A binder for this site on a bacterial F5/8 type C domain-containing protein had to reconcile two kinds of chemistry. The surface mixes aliphatic and aromatic side chains, which gain from being buried, with charged groups and exposed backbone, which need new polar partners when water is displaced. Substitutions in an antibody Fv were examined against it, each made on the best design so far. All structures and binding effects described here were predicted by computation, and none was measured. Residues are numbered sequentially along each chain.

Target sequence: MANSTTWVKLDLNNPHFQQSLFALEKKAQFECLRTLKKISGMTWVMVYQDKGLRWEKISSIQAPAGIDQVYSIRITLSARALVFREGDFIRFLWVSQDHDGVYGKK

Starting Fv: VH: QVQLVQSGAEVKKPGASVKVSCKASGYNFTTAIINWMRQAPGQGLEWMGWILPEDVLITYADKFQGRVTFTLDTSISTAYMELSRLRSDDTAVYYCARAYLNSPIIAYWGQGTLVTVSS VL: DVVMTQSPLSLPVTLGQPASISCRSSQSVVKSNGITRLHWYLQKPGQSPQLLIYLVSNLASGVPDRFSGSGSGTDFTLKISRVEAEDVGVYYCMQNLNFKGTFGQGTKLEIK

Backbone model:
């Protein structure tokens, strides 16, 4: 069912994704928007092959009911978005970030 | 600030289930991962898994897969851990803990809940 | 599963002296981007655990600078430059590279 030659559609409606995006530092928020814009101009073949996005299966995470597999894509050196594909949609779930030296100050 | 307040101690018989609650305050409950750990008397910490609130993501440690269930009630900012088919070696203090925002790094711990399983 | 092995398991120390705790993982805990998901926790007597150090070397809020962390790959070290009475407790290393966590067995630090 996953046709790799079709254009990607963004789904940003998940409130947990939205809240995690809003919790990022301003620079990381900007990079997330740049990545979303980049993806919005891609086919699925391009998403799977893009070296900057680093499409990666995350098998340690139990996929929610009705979802086959959770994947990650790169936002910054330290930040990755958790996503899945449903039809032509890339559906965003959450943004994970590893910070050196900034946790606990907020 | 961030606080996690757990339910009180429980005494259970083998074969029963226990459900420990963890009420969160001081942050938006839906924005951070909640981890569950346990510690048997005189023993080390053992990670049980985590949940990112509501319809998103769960990971269970392999040892507990099939016996543990994480759930939430977002209306009261409360996470739950239910462990079924209890055995005497499930006697432990159970902890909930919140990760840093946007991170799986465990940072803020509840006070612990002693669950005693005895015949 | 990644196994975390601490050494020593018991560490008696004289007040004011340095202390060093080793943690070894059974596999690399370094992400492909170079970030290492290795953390240290302290459980003081009668208390819940508390985060001391995250991502190898970053001190959590409120942790005194006499604590430091180092290491790479599979070998990690927590150091206390001068042990104080409030440092008594059990120290745990923990990895969570692939969103699954594993604690070491713990190192009990005592004042002798």
């Amino acid at each position: 069912m996953a046709n790799s030659t079709t254009w990607v559609k963004l789904d940003l409606n998940n409130p947990h994704f939205q809240q995690s995006l809003f919790a990022l530092e301003k620079k990381a928020q900007f990079e997330c928007l740049r990545t979303l814009k980049k993806i919005s101009g891609m086919t699925w073949v391009m998403v799977y092959q893009d070296k900057g996005l680093r499409w990666e299966k995350i098998s340690s995470i139990q996929a929610p009911a009705g979802i086959d597999q959770v994947y990650s894509i790169r936002i910054t050196l330290s930040a990755r978005a958790l996503v899945f594909r449903e039809g032509d949609f890339i559906r965003f779930l959450w943004v994970s970030q590893d910070h050196d030296g900034v946790y606990g100050k907020k | 600030q961030v606080q996690l307040v757990q339910s009180g101690a429980e005494v259970k018989k083998p074969g029963a289930s226990v459900k420990v609650s963890c009420k969160a305050s001081g942050y938006n409950f839906t924005t951070a991962i909640i981890n569950w750990m346990r510690q048997a008397p005189g023993q080390g910490l053992e990670w049980m898994g985590w949940i990112l609130p509501e319809d998103v993501l769960i990971t269970y440690a392999d040892k507990f897969q099939g016996r543990v269930t994480f759930t939430l009630d977002t209306s009261i900012s409360t996470a739950y851990m239910e462990l079924s088919r209890l055995r005497s070696d499930d006697t432990a203090v159970y902890y909930c803990a919140r990760a840093y925002l946007n991170s799986p790094i465990i940072a803020y711990w509840g006070q612990g809940t002693l669950v005693t399983v005895s015949s | 599963d990644v196994v975390m092995t601490q050494s020593p398991l018991s560490l008696p120390v004289t007040l004011g002296q340095p202390a060093s705790i080793s943690c070894r993982s059974s596999q690399s805990v370094v992400k492909s981007n170079g970030i290492t998901r290795l953390h240290w926790y302290l459980q003081k007597p009668g208390q819940s655990p508390q985060l001391l150090i995250y991502l190898v070397s970053n001190l959590a809020s409120g942790v005194p600078d006499r604590f430091s962390g180092s290491g790479s790959g599979t070998d990690f070290t927590l150091k206390i430059s001068r042990v104080e009475a409030e440092d008594v407790g059990v120290y745990y290393c923990m990895q969570n590279l692939n969103f699954k966590g594993t604690f070491g067995q713990g190192t009990k630090l005592e004042i002798k």

The first mutant carried heavy-chain T59I in CDR-H2, where the threonine lay against target Ser60 and hydrogen-bonded to its backbone. With this substitution, predicted binding went down. The complex could not be modelled reliably, so the new contacts were unknown, although losing the hydroxyl was a plausible cause. Heavy-chain Thr59 was retained.

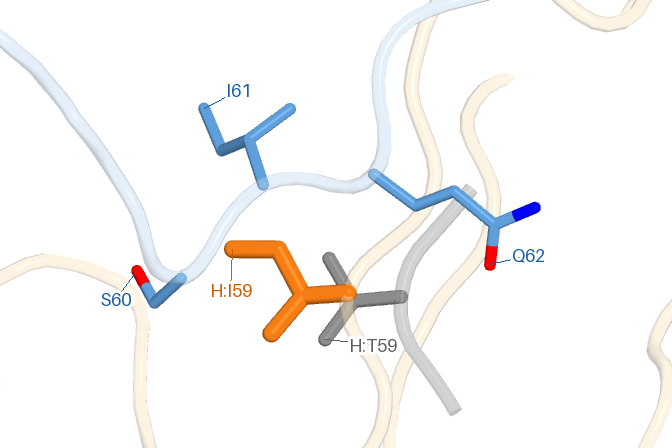
Heavy-chain T59I is shown with the old side chain in gray, the new one in orange, and target Ser60, Ile61 and Gln62 in blue. In every panel, a dashed line is a polar contact in that particular model; some don't hold up in repeat predictions, and the text doesn't count them.

Heavy-chain P104T replaced a CDR-H3 proline that only grazed target Ser96. Binding was expected to increase greatly, and this mutant became the best design so far. The threonine hydrogen-bonded to target Asp98 through both backbone and side chain. Proline has neither an amide hydrogen nor a hydroxyl to offer a carboxylate, which probably explained part of the gain. Elsewhere, light-chain Phe99 reached target Ile58, while heavy-chain Thr30 and Thr31 left target Gln19.

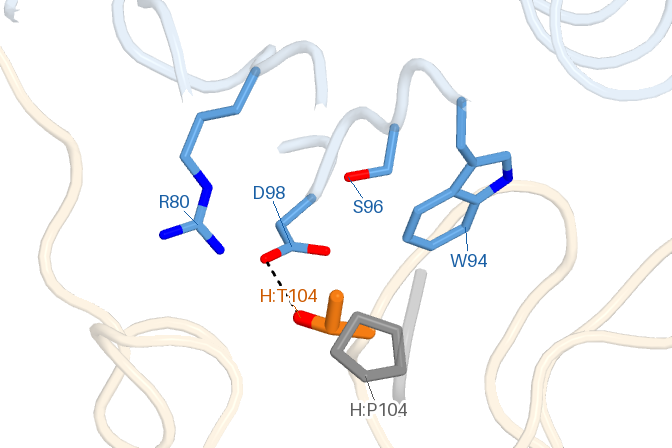
Heavy-chain P104T is shown with target Arg80, Trp94, Ser96 and Asp98.

Heavy-chain T104K then exchanged that threonine, the partner of target Asp98, for lysine. When it was introduced, modelled binding weakened sharply, and the threonine was kept. No dependable structure emerged. Although lysine could in principle pair with aspartate, the result suggested that its long, cationic side chain fitted poorly here, perhaps because target Arg80 was also nearby.

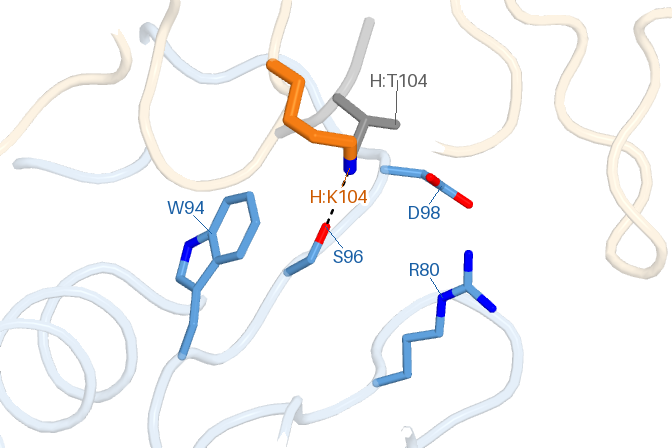
Heavy-chain T104K is shown with target Arg80, Trp94, Ser96 and Asp98.

Light-chain F99E altered a CDR-L3 phenylalanine nestled among target Ile58, Ile61, Arg80 and Leu82. Predicted binding fell steeply, so the phenylalanine stayed. The mutant could not be placed on the target with confidence. A carboxylate would be costly to bury in this largely aliphatic patch, and any attraction to target Arg80 apparently did not make up for the missing ring.

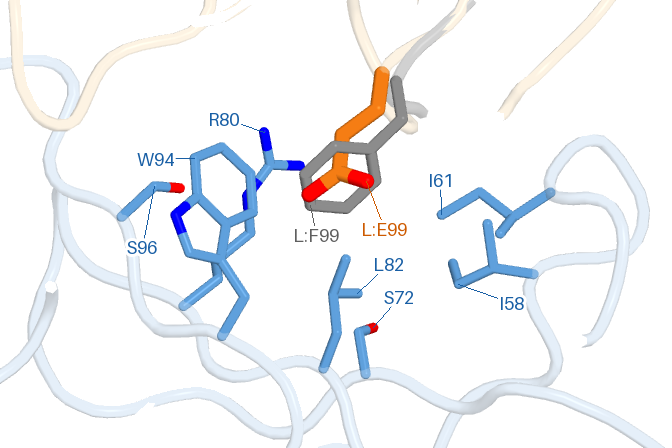
Light-chain F99E, laid onto the earlier design's pose, is shown with target Ile58, Ile61, Arg80 and Leu82.

Heavy-chain N102Q lengthened a CDR-H3 asparagine that touched target Ser20, hydrogen-bonded to its backbone, and paired main chain to main chain with target Gln97. Binding was expected to decrease greatly relative to the best design so far, which was retained. Glutamine preserved those hydrogen bonds and reached target Ala23, but the Fv shifted. Heavy-chain Leu101 gained contacts, while heavy-chain Tyr100 and Ile105 lost target Tyr103. The extra methylene seemed to fit only by displacing other parts of the interface.

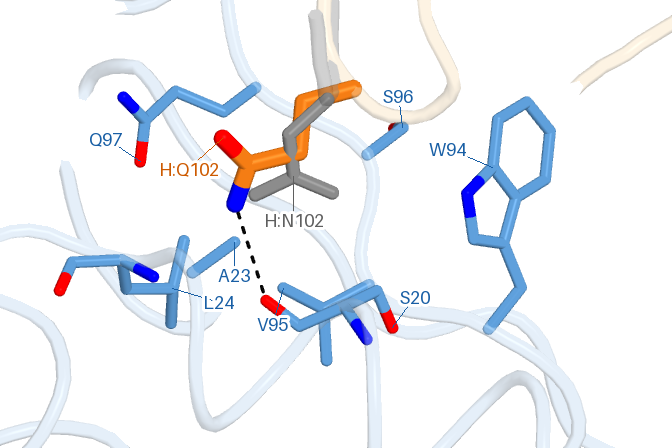
Heavy-chain N102Q is shown with target Ser20, Ala23 and Gln97.

Light-chain Y54R changed a framework tyrosine that rested on target Tyr103 and hydrogen-bonded to the backbone of that residue and of Gly104. With arginine in place, computed binding stayed about the same, and the substitution was not adopted. The arginine merely brushed target Asp100, but light-chain Ser32 and Asn33 formed hydrogen bonds to target Arg54 and Asp98, respectively. These gains may have offset the lost tyrosine contacts.

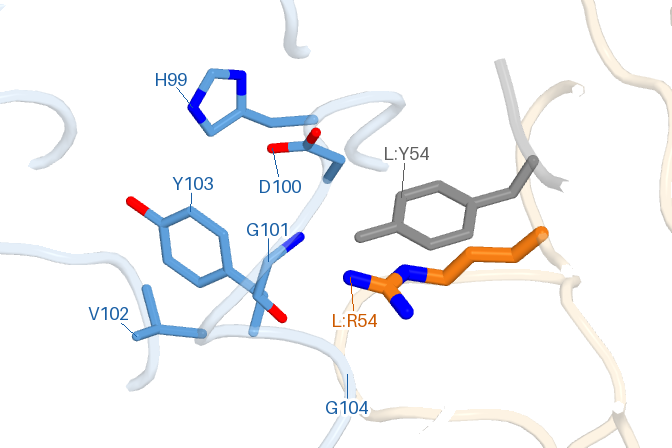
Light-chain Y54R is shown with the target loop from His99 to Gly104.

Heavy-chain Y100H put a smaller ring in place of a CDR-H3 tyrosine that leaned on target Tyr103. Predicted binding held roughly steady, and the tyrosine was kept. Histidine met the same target residue, suggesting that either aromatic ring could supply this contact.

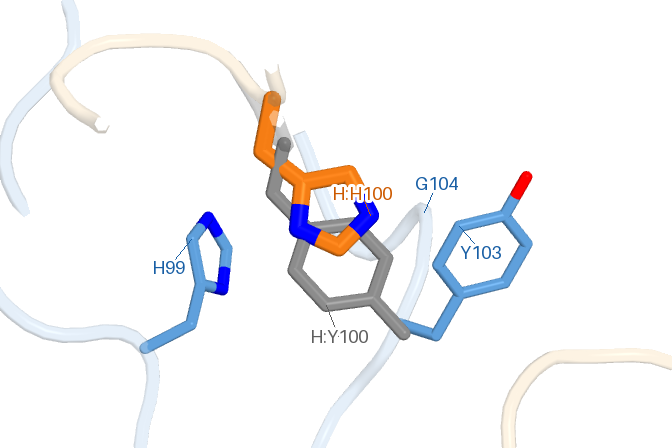
Heavy-chain Y100H is shown with target His99, Tyr103 and Gly104.

Heavy-chain E54G removed a CDR-H2 glutamate side chain at a position in only marginal contact with target His16. Binding was expected to increase, and the substitution was carried forward alongside heavy-chain P104T. Glycine itself made little contact, but neighbouring heavy-chain Asp55 now packed against target Leu93, and the light chain gained contacts with target Arg74 and Gly101. The benefit was probably indirect: glycine may have let the loop settle, or removed a charge that lacked a good partner.

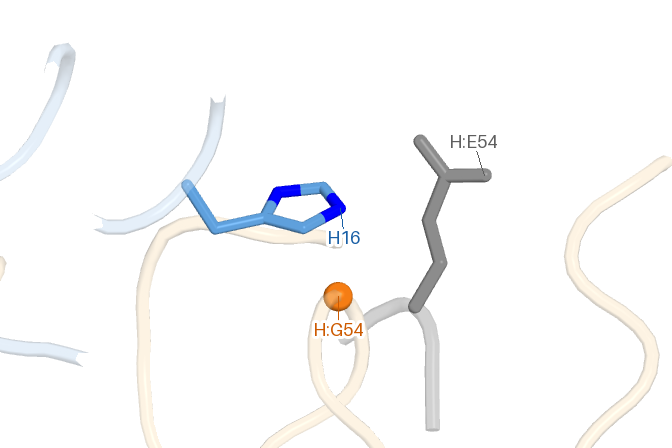
Heavy-chain E54G is shown with target His16.

Heavy-chain L52G, in the same loop, removed a leucine that sat against target Trp94. When it was introduced, modelled binding weakened greatly, so the leucine remained. Glycine made no lasting contact. Heavy-chain Pro53 and Leu57 met the tryptophan instead, and heavy-chain Asp55 lost target Asn14, His16 and Leu93. The leucine likely both covered the indole and held the surrounding loop in position.

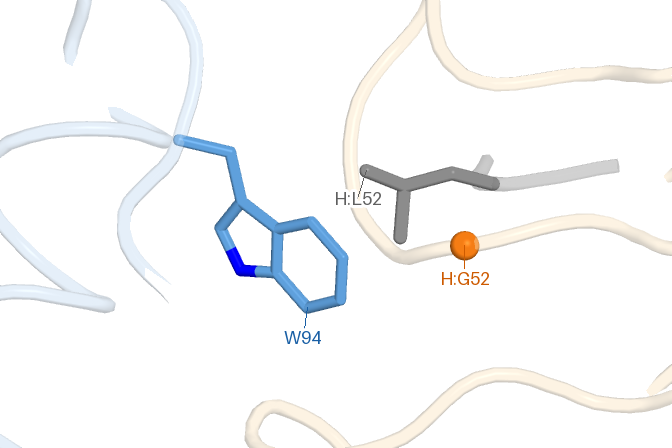
Heavy-chain L52G is shown with target Trp94.

Light-chain L59R placed a charge at a CDR-L2 position that scarcely reached target Gly104. Predicted binding was essentially unchanged, and the mutant was set aside. Arginine made the same glancing contact, consistent with a peripheral side chain that could remain in solvent.

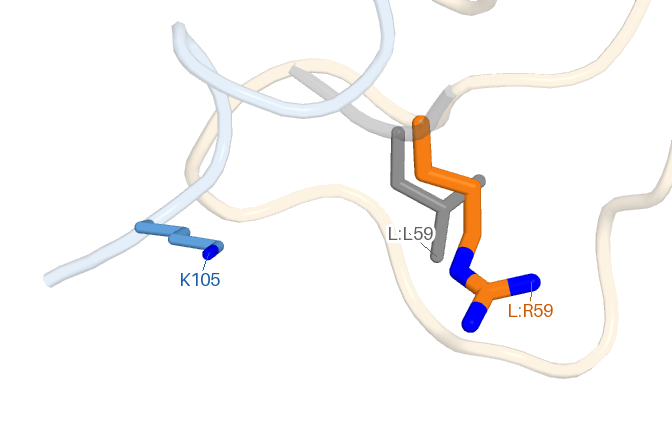
Light-chain L59R is shown with target Lys105.

Heavy-chain I105T replaced a CDR-H3 isoleucine packed against target Asp98 and Tyr103. Binding was expected to stay level with the best design so far, which remained in place. Threonine had no persistent partner, and the backbone of heavy-chain Thr104 lost its bond to target Asp98. Heavy-chain Asn102 meanwhile regained its bond to the backbone of target Ser20 and touched Leu24, so adjustment within the loop may have compensated.

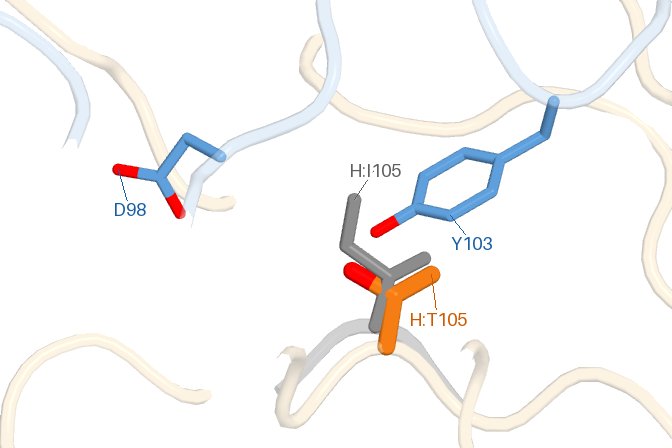
Heavy-chain I105T is shown with target Asp98 and Tyr103.

Heavy-chain I58V shortened a CDR-H2 residue whose backbone hydrogen-bonded to that of target Gln62. With valine introduced, computed binding stayed about the same, and isoleucine was retained. Valine kept the bond and also touched the glutamine. As another nonpolar, beta-branched residue, it probably supported the same local conformation.

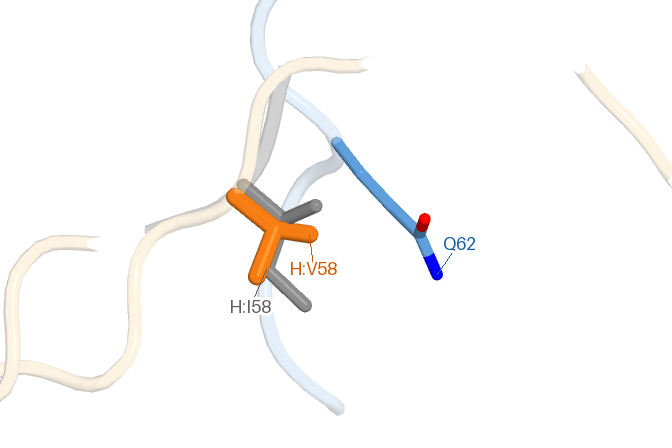
Heavy-chain I58V is shown with target Gln62.

Heavy-chain S103W installed an indole where a CDR-H3 serine hydrogen-bonded to target Asp98. Predicted binding went down, and the serine was kept. Tryptophan bonded to the backbone of target Gln97 and spread across Gln97, Asp98, His99 and Tyr103, while light-chain Ile35 lost contacts with target Leu77 and Asp98. The broader packing apparently did not repay the loss of a hydroxyl beside the carboxylate and the disturbance to the light chain.

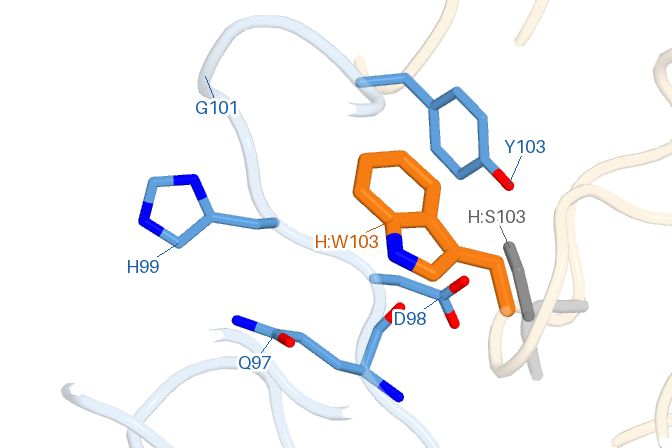
Heavy-chain S103W is shown with target Gln97, Asp98, His99 and Tyr103.

Heavy-chain D55V changed a CDR-H2 aspartate that hydrogen-bonded to target Asn14 and lay against His16 and Leu93. Binding was expected to decrease, and the substitution was dropped. Valine kept the packing and added target Trp94, but could not bond to Asn14. The Fv shifted, bringing heavy-chain Tyr100 into wider contact while heavy-chain Asn102 and Thr104 lost their backbone bonds to target Gln97 and Asp98. The aspartate may therefore have helped to orient the binder.

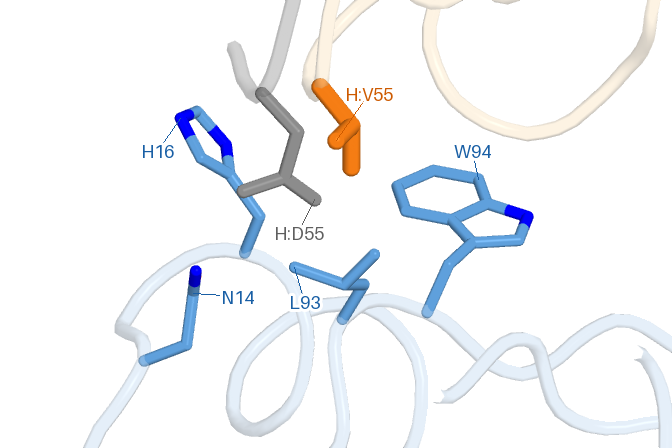
Heavy-chain D55V is shown with target Asn14, His16, Leu93 and Trp94.

Heavy-chain I58D put an acid in place of the isoleucine whose main chain paired with target Gln62. When it was introduced, modelled binding weakened, so isoleucine stayed. Aspartate preserved the pairing and touched the glutamine, as valine had, so its own contacts did not explain the difference. Adjacent heavy-chain Thr59 lost target Ser60, hinting that a charged side chain supported this segment less well.

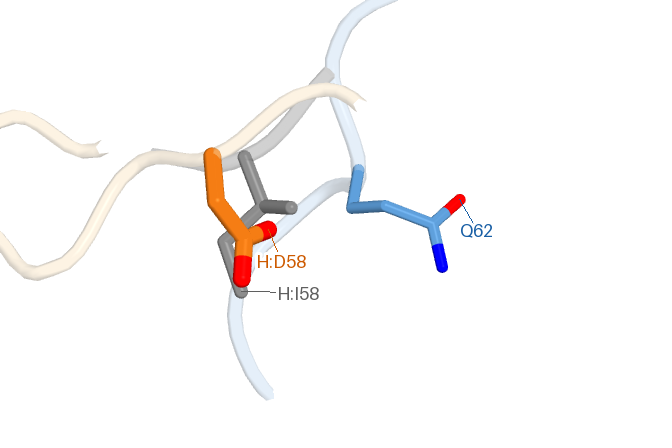
Heavy-chain I58D is shown with target Gln62.

Light-chain K31W replaced a CDR-L1 lysine that formed a salt bridge with target Glu56 and lay alongside target Arg54. Predicted binding stayed roughly where it was, and the lysine was kept. Tryptophan settled against target Arg80. Heavy-chain Thr104 lost its hydrogen bonds to target Asp98, while heavy-chain Asn102 gained bonds to the backbone of target Ser20 and Val95. These exchanges may have balanced, which also suggested that the threonine's value went beyond its particular hydrogen bonds.

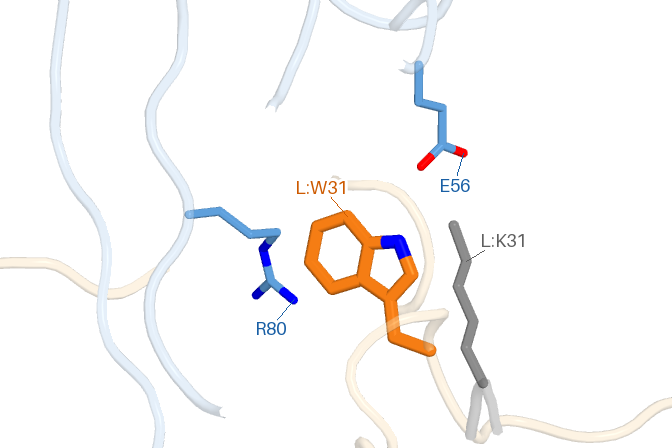
Light-chain K31W, with the old binder laid onto the new pose, is shown with target Glu56 and Arg80.

The best design overall carried heavy-chain E54G/P104T. It was predicted to bind far better than the starting Fv, and its interface was modelled with confidence.

Final Fv: VH: QVQLVQSGAEVKKPGASVKVSCKASGYNFTTAIINWMRQAPGQGLEWMGWILPGDVLITYADKFQGRVTFTLDTSISTAYMELSRLRSDDTAVYYCARAYLNSTIIAYWGQGTLVTVSS VL: DVVMTQSPLSLPVTLGQPASISCRSSQSVVKSNGITRLHWYLQKPGQSPQLLIYLVSNLASGVPDRFSGSGSGTDFTLKISRVEAEDVGVYYCMQNLNFKGTFGQGTKLEIK

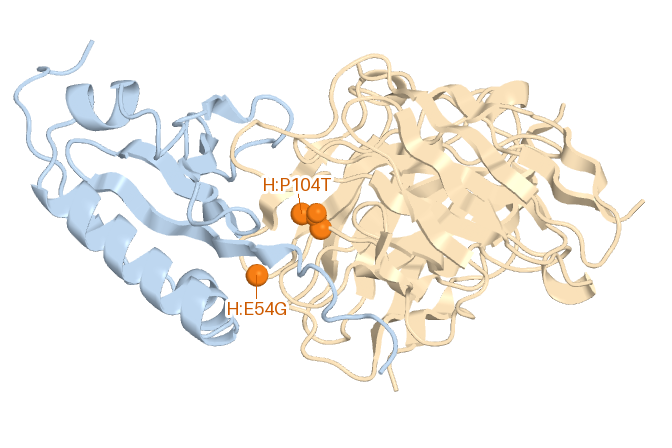
The final complex is shown with the target in pale blue, the binder in pale orange, and heavy-chain E54G/P104T as orange spheres.

Taken together, the predictions favored compact polar residues in CDR-H3: serine at heavy-chain 103 and threonine at 104 as donors to target Asp98, and asparagine at 102 beside target Ser20 and Gln97. They also favored substantial nonpolar side chains on the hydrophobic patches, with light-chain Phe99 against target Ile58, Ile61 and Leu82, and heavy-chain Leu52 against target Trp94. Elsewhere in heavy-chain CDR-H2, they preferred glycine at 54, aspartate at 55, a nonpolar beta-branched residue at 58 and threonine at 59. Heavy-chain 100 and 105 and light-chain 31, 54 and 59 each tolerated the substitution tried, without predicted gain. The modelling argued against proline or longer side chains at the polar CDR-H3 positions where they were tried, against removing or charging the hydrophobic anchors, and against trading a well-placed hydrogen bond for extra packing.